Q: The target is the bacterial nucleoid-associated protein EON80_19780: MLPNIPGLGNLQKQVQKMQEDMARVQTELDNDRIETAAGGGMVKITTNGKGEVLQVVIAPEVVDPEDVEMLQDLIMTAMREANQKAEAHKTEKMNGAMPPGMMGALPKGLF

The starting design is an antibody Fv: VH: QVQLVQSGAEVRKPGASVKVSCKASGDTLSSNAFSWVRQAPGQGLEWMGGIVLITDATNYAQAFQGRVTITANESTSTAYMELSSLRSEDTAIYYCARPKPGLFSLAYWGAGTLVTVSS VL: DIQMTQSPSTLSASIGDRVTITCRASEGRKKRFAWYQQKPGKAPKLLIYKASNLQSGAPSRFSGSGSGTDFTLTISSLQPDDFATYYCQQSNYFRYTFGGGTKLEIK

Predicted structure:
């Protein structure tokens, strides 16, 4: 019924391996821990590799009811940096899971 | 009352290292930060760096980056400052100081540790 | 790091005088600013915090003012105990810079 296209079976196996590798990367990202500090260490944020916030630590010295703006600025700075670190970490993990030379091997419509 | 007790005076030759300690006693539970400030004879105050125990973070003044190492032992409420590659210009009194909850200003000071660097 | 310019470096004054010491920060600090008093052979002592708040136990003749980049310490009527060296300090969270100091001497 379908024509026998050389290499099609190998391509299907490559796609399946890529899907398995991506699932493995997602599990690794869940288990990774990324720490970010701001204000000389007065605020620390821990995320997983997906950027989900798992913990916030605040030093008592920065907790000043007369300067709430300082604490807000520190938290915003730490969150912004934590998001950037998690995105870079995720990109690095995803790139490491991509096989070399795979970009031109996928027939259109197979997905 | 918080008290900061520093280690005794030290004499070193150029090129050596020195390690100064600062033990917090009294009410030690309200702050987890230690700063180190030095003062050369006849000179002003110079912040060197500090450590925040609850976040396990260190912070160094640009002038001391690469020569200073600040550590702490949380169980003994003791901070340490190690200065390497000593020069005669490092002769100074080295103070430890701490902020308190809700205040960055250095409310508590040790009596200082004289470090003399001579050839 | 933020630079601090403190002036004057030495100030001669008489008992009863009103004295003013100034500091300028290279960047805006809002009220994240402090003043310390140091006597010979002693550790510095916190005097003013948050630019204008008098530390507990400090004499009421001391006052601080300013916001942003320009800060002032004022002693309204100088007493014998006030002859000391004064340092300003900015806080950038847990990073500090001190001014060069003002030695206040008896005239």

How does it sit?

A: The structures and binding outcomes here are all computed, with no experiment behind them. Numbering is sequential along each chain, and binder residues are marked heavy or light.

CDR-H2 lies against the target's G40 and G41 loop and neighbouring strands. CDR-H3 makes backbone hydrogen bonds to the target's P60 and E61, while heavy F104 rests on its M42, V62 and M70. Light Y93 and F94 cover adjacent surface, and light K30, R32 and K50 form salt bridges with the target's acidic stretch from D64 to E69. Each variant is compared with its parent, the best design so far.

Q: Does the variant with heavy S30->T and I54->P lose or gain affinity?

A: It is predicted to lose affinity and is dropped. Heavy position 30 makes no steady contact either way. Heavy I54 covers the target's V57 and A59, whereas proline reaches only A59, and heavy V52 and light F94 lose contact with the glycine loop. Proline may distort CDR-H2, though neither change is isolated.

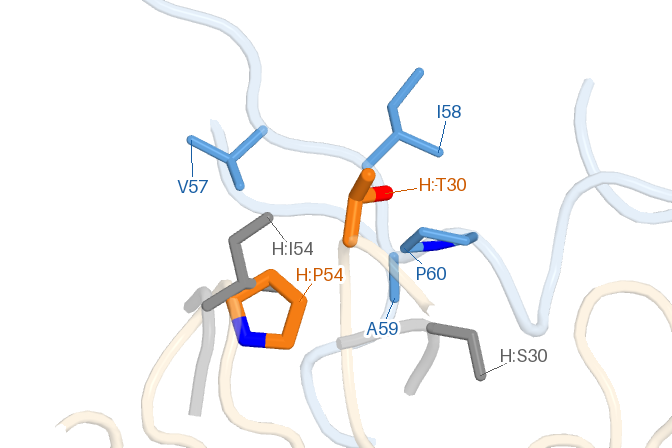
Heavy I54->P and S30->T near target V57 to P60, with old side chains gray, new ones orange and target residues blue. Each close-up shows one of several predicted models, with close polar atoms joined by dashes; the text follows the consensus of the predictions, so the two can differ.

Q: Does light S91->Y cost anything in binding?

A: No, it gains predicted binding and becomes the parent. Serine has no steady contact from this CDR-L3 position, and tyrosine only grazes the target's M70. Heavy N32 also begins to pack against and hydrogen-bond with the target's E61, so the ring may act indirectly by settling neighbouring loops.

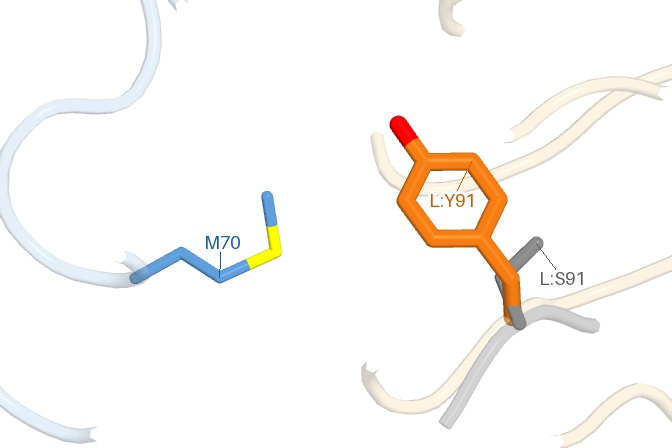
Light S91->Y beside target M70.

Q: Is the binder improved by heavy N32->S with T58->S?

A: It appears so in the model, and both carry forward. In CDR-H1, heavy S32 keeps asparagine's hydrogen bonds to the target's E61 and its contact with P60, but stops packing on E61. Heavy S31 gains a hydrogen bond to that glutamate. Heavy position 58 has no steady contact before or after, and the credit cannot be divided.

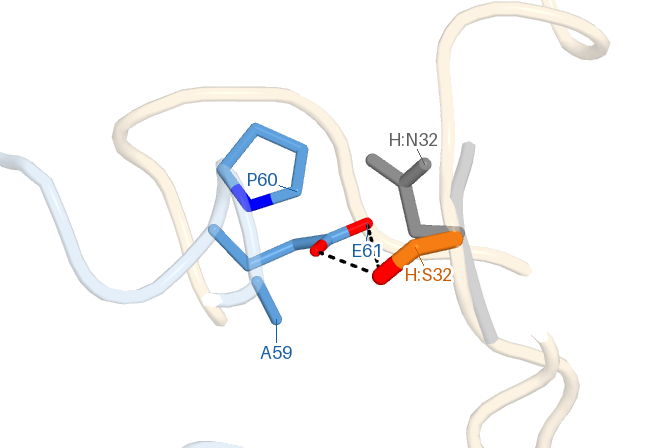
Heavy N32->S beside target A59, P60 and E61.

Q: Is weaker binding predicted with heavy S32->K and G102->H?

A: No, comparable binding is expected, so the parent stays. Lysine loses serine's side-chain hydrogen bond to the target's E61. Histidine keeps the backbone bond to the target's P60 and adds a bond to the V63 backbone, while heavy L103 loses its bond to E61. These gains and losses may cancel.

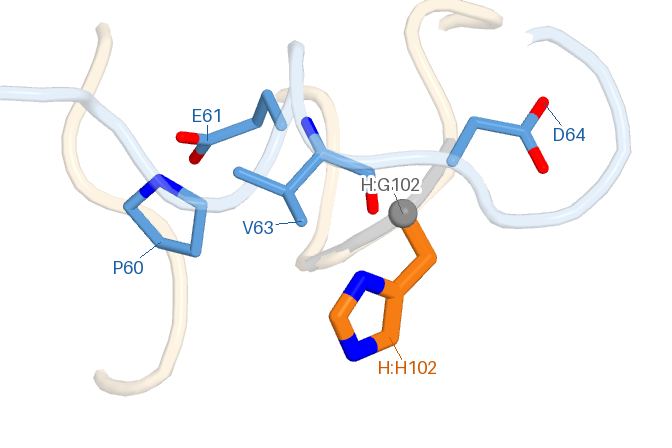
Heavy G102->H near target P60, E61, V63 and D64.

Q: Does heavy P99->R do anything to binding?

A: Yes, it greatly weakens predicted binding and is discarded. Arginine keeps proline's packing on the target's E61 and adds a salt bridge, but heavy S32 loses its hold on both P60 and E61. The long side chain probably crowds CDR-H1 away, costing more than the charge pair returns.

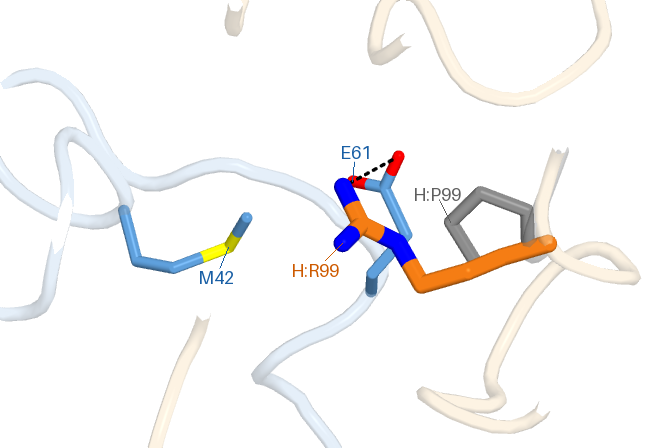
Heavy P99->R near target M42 and E61.

Q: Is affinity lost or gained with heavy F104->L?

A: The prediction is a gain, making this the new parent. Leucine touches the same target residues as phenylalanine: M42, E61, V62 and M70. The contacts therefore don't explain the gain, though a smaller, more flexible side chain may fit this largely hydrophobic patch better.

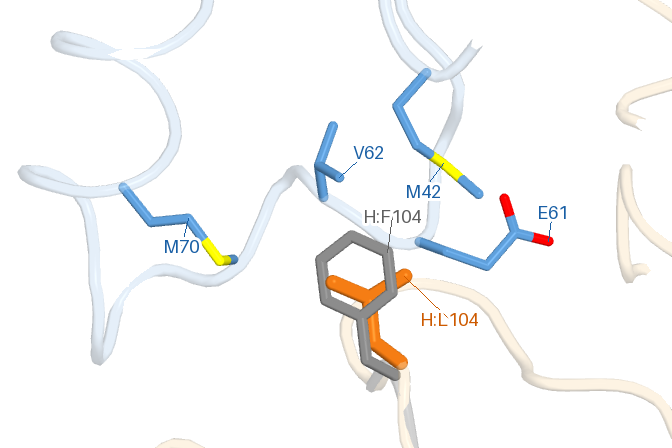
Heavy F104->L against target M42, E61, V62 and M70.

Q: Is there a cost to heavy P99->Q with light R32->H?

A: No, predicted binding holds, and the parent stays. Glutamine packs on the target's E61 like proline, without dislodging heavy S32 as arginine does. Histidine still touches the target's M70 but trades the D67 salt bridge for a hydrogen bond. New hydrogen bonds from heavy T55, heavy N59 and light Y93 may compensate.

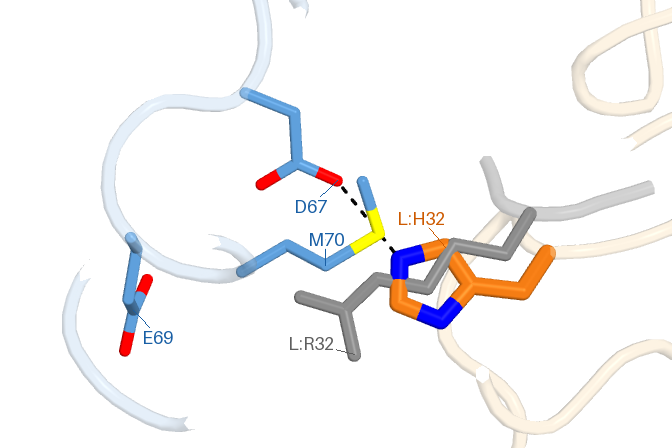
Light R32->H near target D67, E69 and M70.

Q: Does heavy S31->L improve the binder?

A: It appears not; predicted binding is about the same, and serine stays. Leucine only brushes the target's E61, where serine makes a hydrogen bond, and heavy S32 loses contact with the target's P60. Neither interaction seems essential.

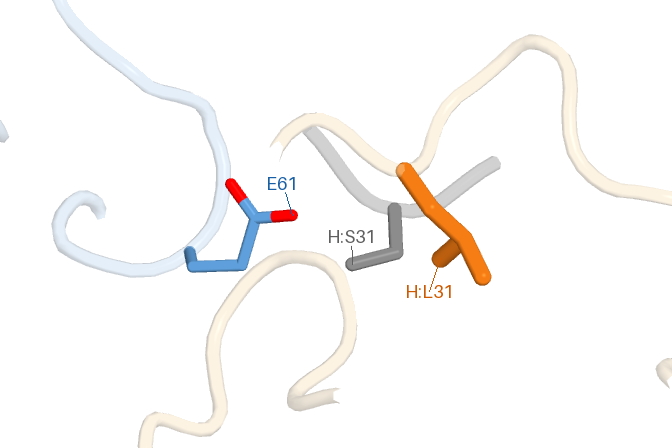
Heavy S31->L beside target E61.

Q: Is the heavy L103->S variant expected to bind less well than the parent?

A: No, similar binding is predicted, and the change is not kept. Both residues bond to the target's E61 backbone through their own backbone, which probably makes the side chain secondary.

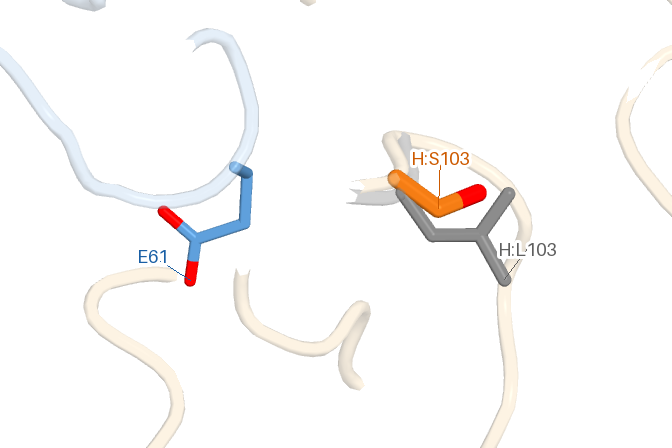
Heavy L103->S beside target E61.

Q: Does light Y91->F affect binding at all?

A: Not really; it is computed to be neutral, and tyrosine stays. Either ring just grazes the target's M70, and light Y93 gains a hydrogen bond to that residue's backbone. The hydroxyl looks dispensable, suggesting the ring is what improves on serine.

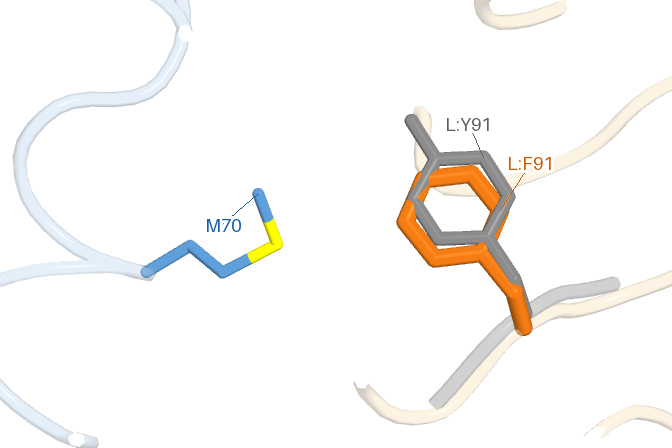
Light Y91->F beside target M70.

Q: Do heavy G102->S and L104->R together lose or gain affinity?

A: They lose predicted affinity and are dropped. Arginine gains a salt bridge to the target's D64 and a hydrogen bond to its E61 backbone, but abandons M42 and M70. Heavy positions 102 and 103 also lose their backbone bonds to the target. A charge probably suits the hydrophobic patch poorly, though serine may share the blame.

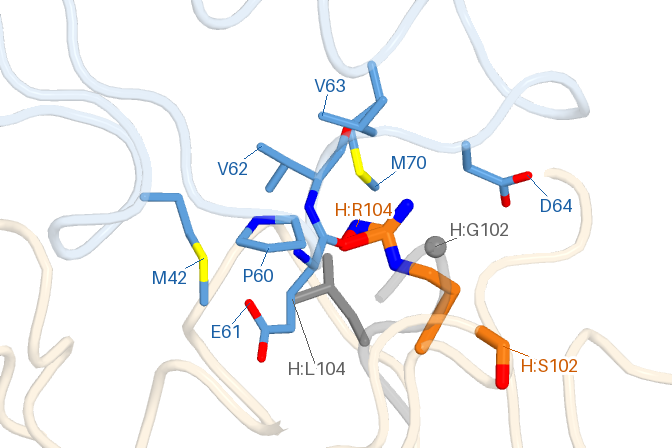
Heavy L104->R and G102->S near target M42, P60 to D64, and M70.

Q: Do heavy V52->P and light F94->T cost any binding?

A: Yes, binding is lost in the model, so the parent stays. Proline still touches the target's G41, but heavy T55 loses its hydrogen bond there and its packing on V57. Threonine keeps contact with the target's M42, but replaces phenylalanine's G40 packing and G39 backbone bond with a hydrogen bond to G40. Either change could loosen the fit around this loop.

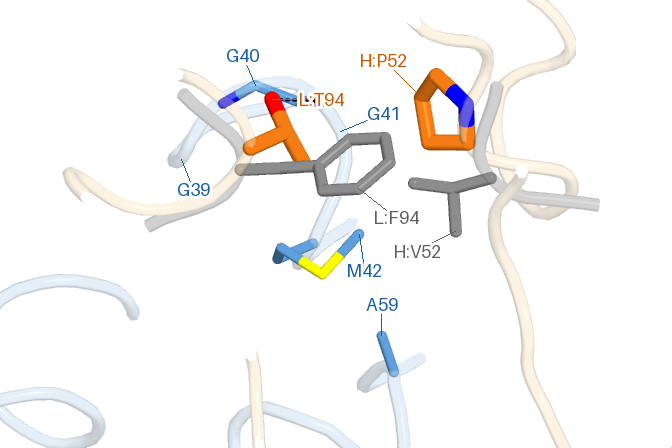
Light F94->T and heavy V52->P near target G39 to M42 and A59.

Q: Is the binder better with heavy S32->N?

A: Apparently not; the prediction barely moves, and serine stays. Asparagine keeps the hydrogen bonds to the target's E61 but loses contact with P60. Since this reversal is neutral, serine alone may not explain the earlier gain from heavy N32->S with T58->S.

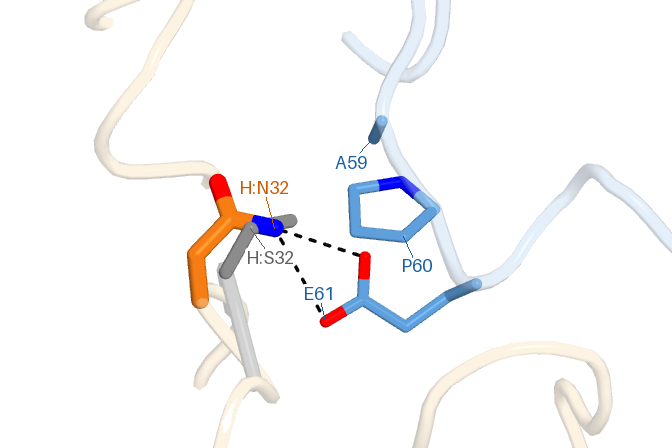
Heavy S32->N beside target A59, P60 and E61.

Q: Would heavy K100->N with P101->R be predicted to give weaker binding?

A: No, comparable binding is expected, and neither is kept. Asparagine, like lysine, only skims the target's E61, and arginine takes over proline's packing on P60. Heavy A33 adds a backbone hydrogen bond to that same glutamate, without evident benefit.

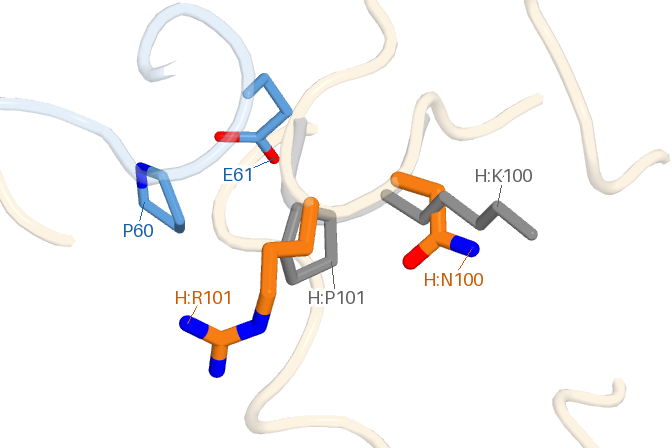
Heavy P101->R and K100->N near target P60 and E61.

Q: Do heavy L104->F and light K30->L do anything to binding?

A: Yes, they weaken it in the prediction and are dropped. Phenylalanine here keeps the target's M42 and E61 but misses V62 and M70. Light L30 loses the salt bridge to the target's E69, although light K31 gains one to E66. The earlier preference for leucine implicates heavy position 104, leaving the lysine's share uncertain.

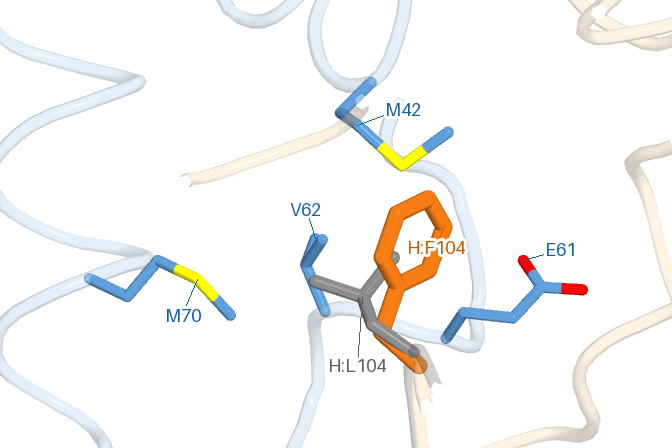
Heavy L104->F near target M42, E61, V62 and M70.

Q: Does heavy S32->A lose or gain affinity?

A: Neither is predicted, and the parent stays. Alanine gives up the side-chain hydrogen bond to the target's E61 while keeping the backbone bond and the P60 contact. That backbone bond survives with serine, asparagine, lysine and alanine, so it may be what matters.

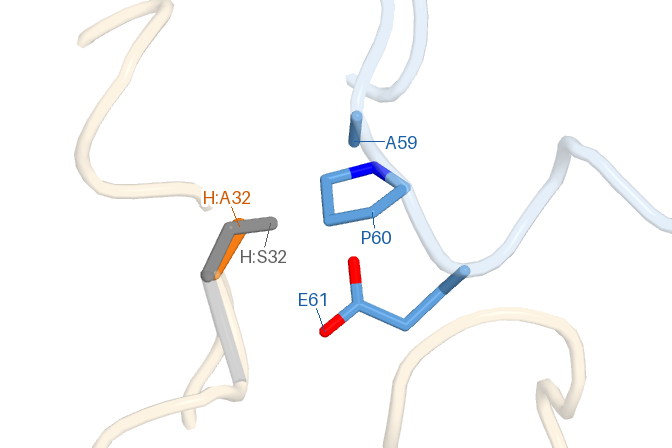
Heavy S32->A beside target A59, P60 and E61.

Q: Does heavy G102->R cost anything?

A: No, modelled binding holds, but the change is not adopted. Arginine preserves glycine's backbone bond to the target's P60 and adds packing on D64 and P65. There seems to be room here, but no reward for filling it.

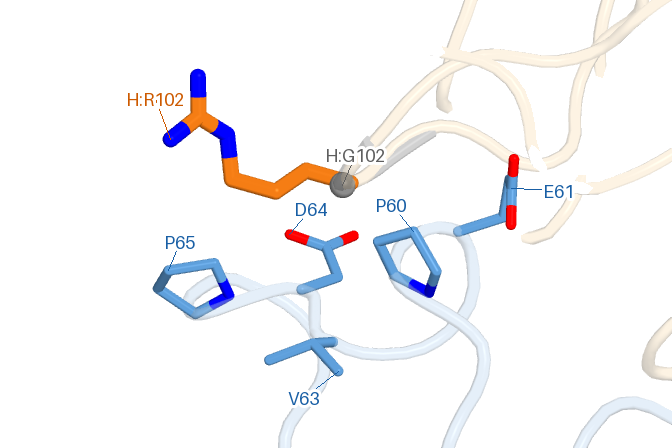
Heavy G102->R near target P60, E61 and V63 to P65.

Q: Which design is best overall?

A: The one carrying light S91->Y and heavy N32->S, T58->S and F104->L. Its interface is confidently modelled, and its predicted binding is far better than the start's: VH: QVQLVQSGAEVRKPGASVKVSCKASGDTLSSSAFSWVRQAPGQGLEWMGGIVLITDASNYAQAFQGRVTITANESTSTAYMELSSLRSEDTAIYYCARPKPGLLSLAYWGAGTLVTVSS VL: DIQMTQSPSTLSASIGDRVTITCRASEGRKKRFAWYQQKPGKAPKLLIYKASNLQSGAPSRFSGSGSGTDFTLTISSLQPDDFATYYCQQYNYFRYTFGGGTKLEIK

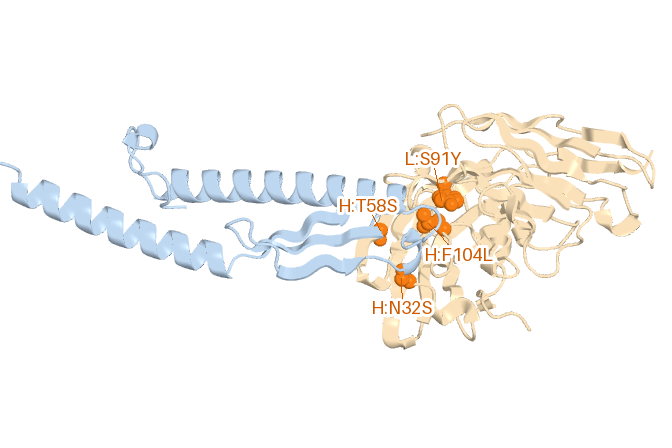
The final complex, with the target pale blue, the binder pale orange and side chains that differ from the start as orange spheres.

Q: What does this target want from a binder?

A: The predictions favor a hydrophobic side chain at heavy 104, leucine over phenylalanine, against the target's M42, V62 and M70, and an aromatic ring at light 91. They favor keeping the backbones of heavy 32, 102 and 103 against the target's P60 and E61, with considerable freedom in those side chains.

The best design also keeps heavy V52, I54 and T55 and light Y93 and F94 around the target's glycine loop, and basic light residues 30, 32 and 50 facing its acidic stretch, though none is tested alone.

The clearest thing to avoid is arginine at heavy 99. Paired changes also caution against arginine at heavy 104, proline at heavy 52 or 54, and giving up light F94 or K30. A new salt bridge is not favored when it comes at the expense of existing packing and backbone bonds.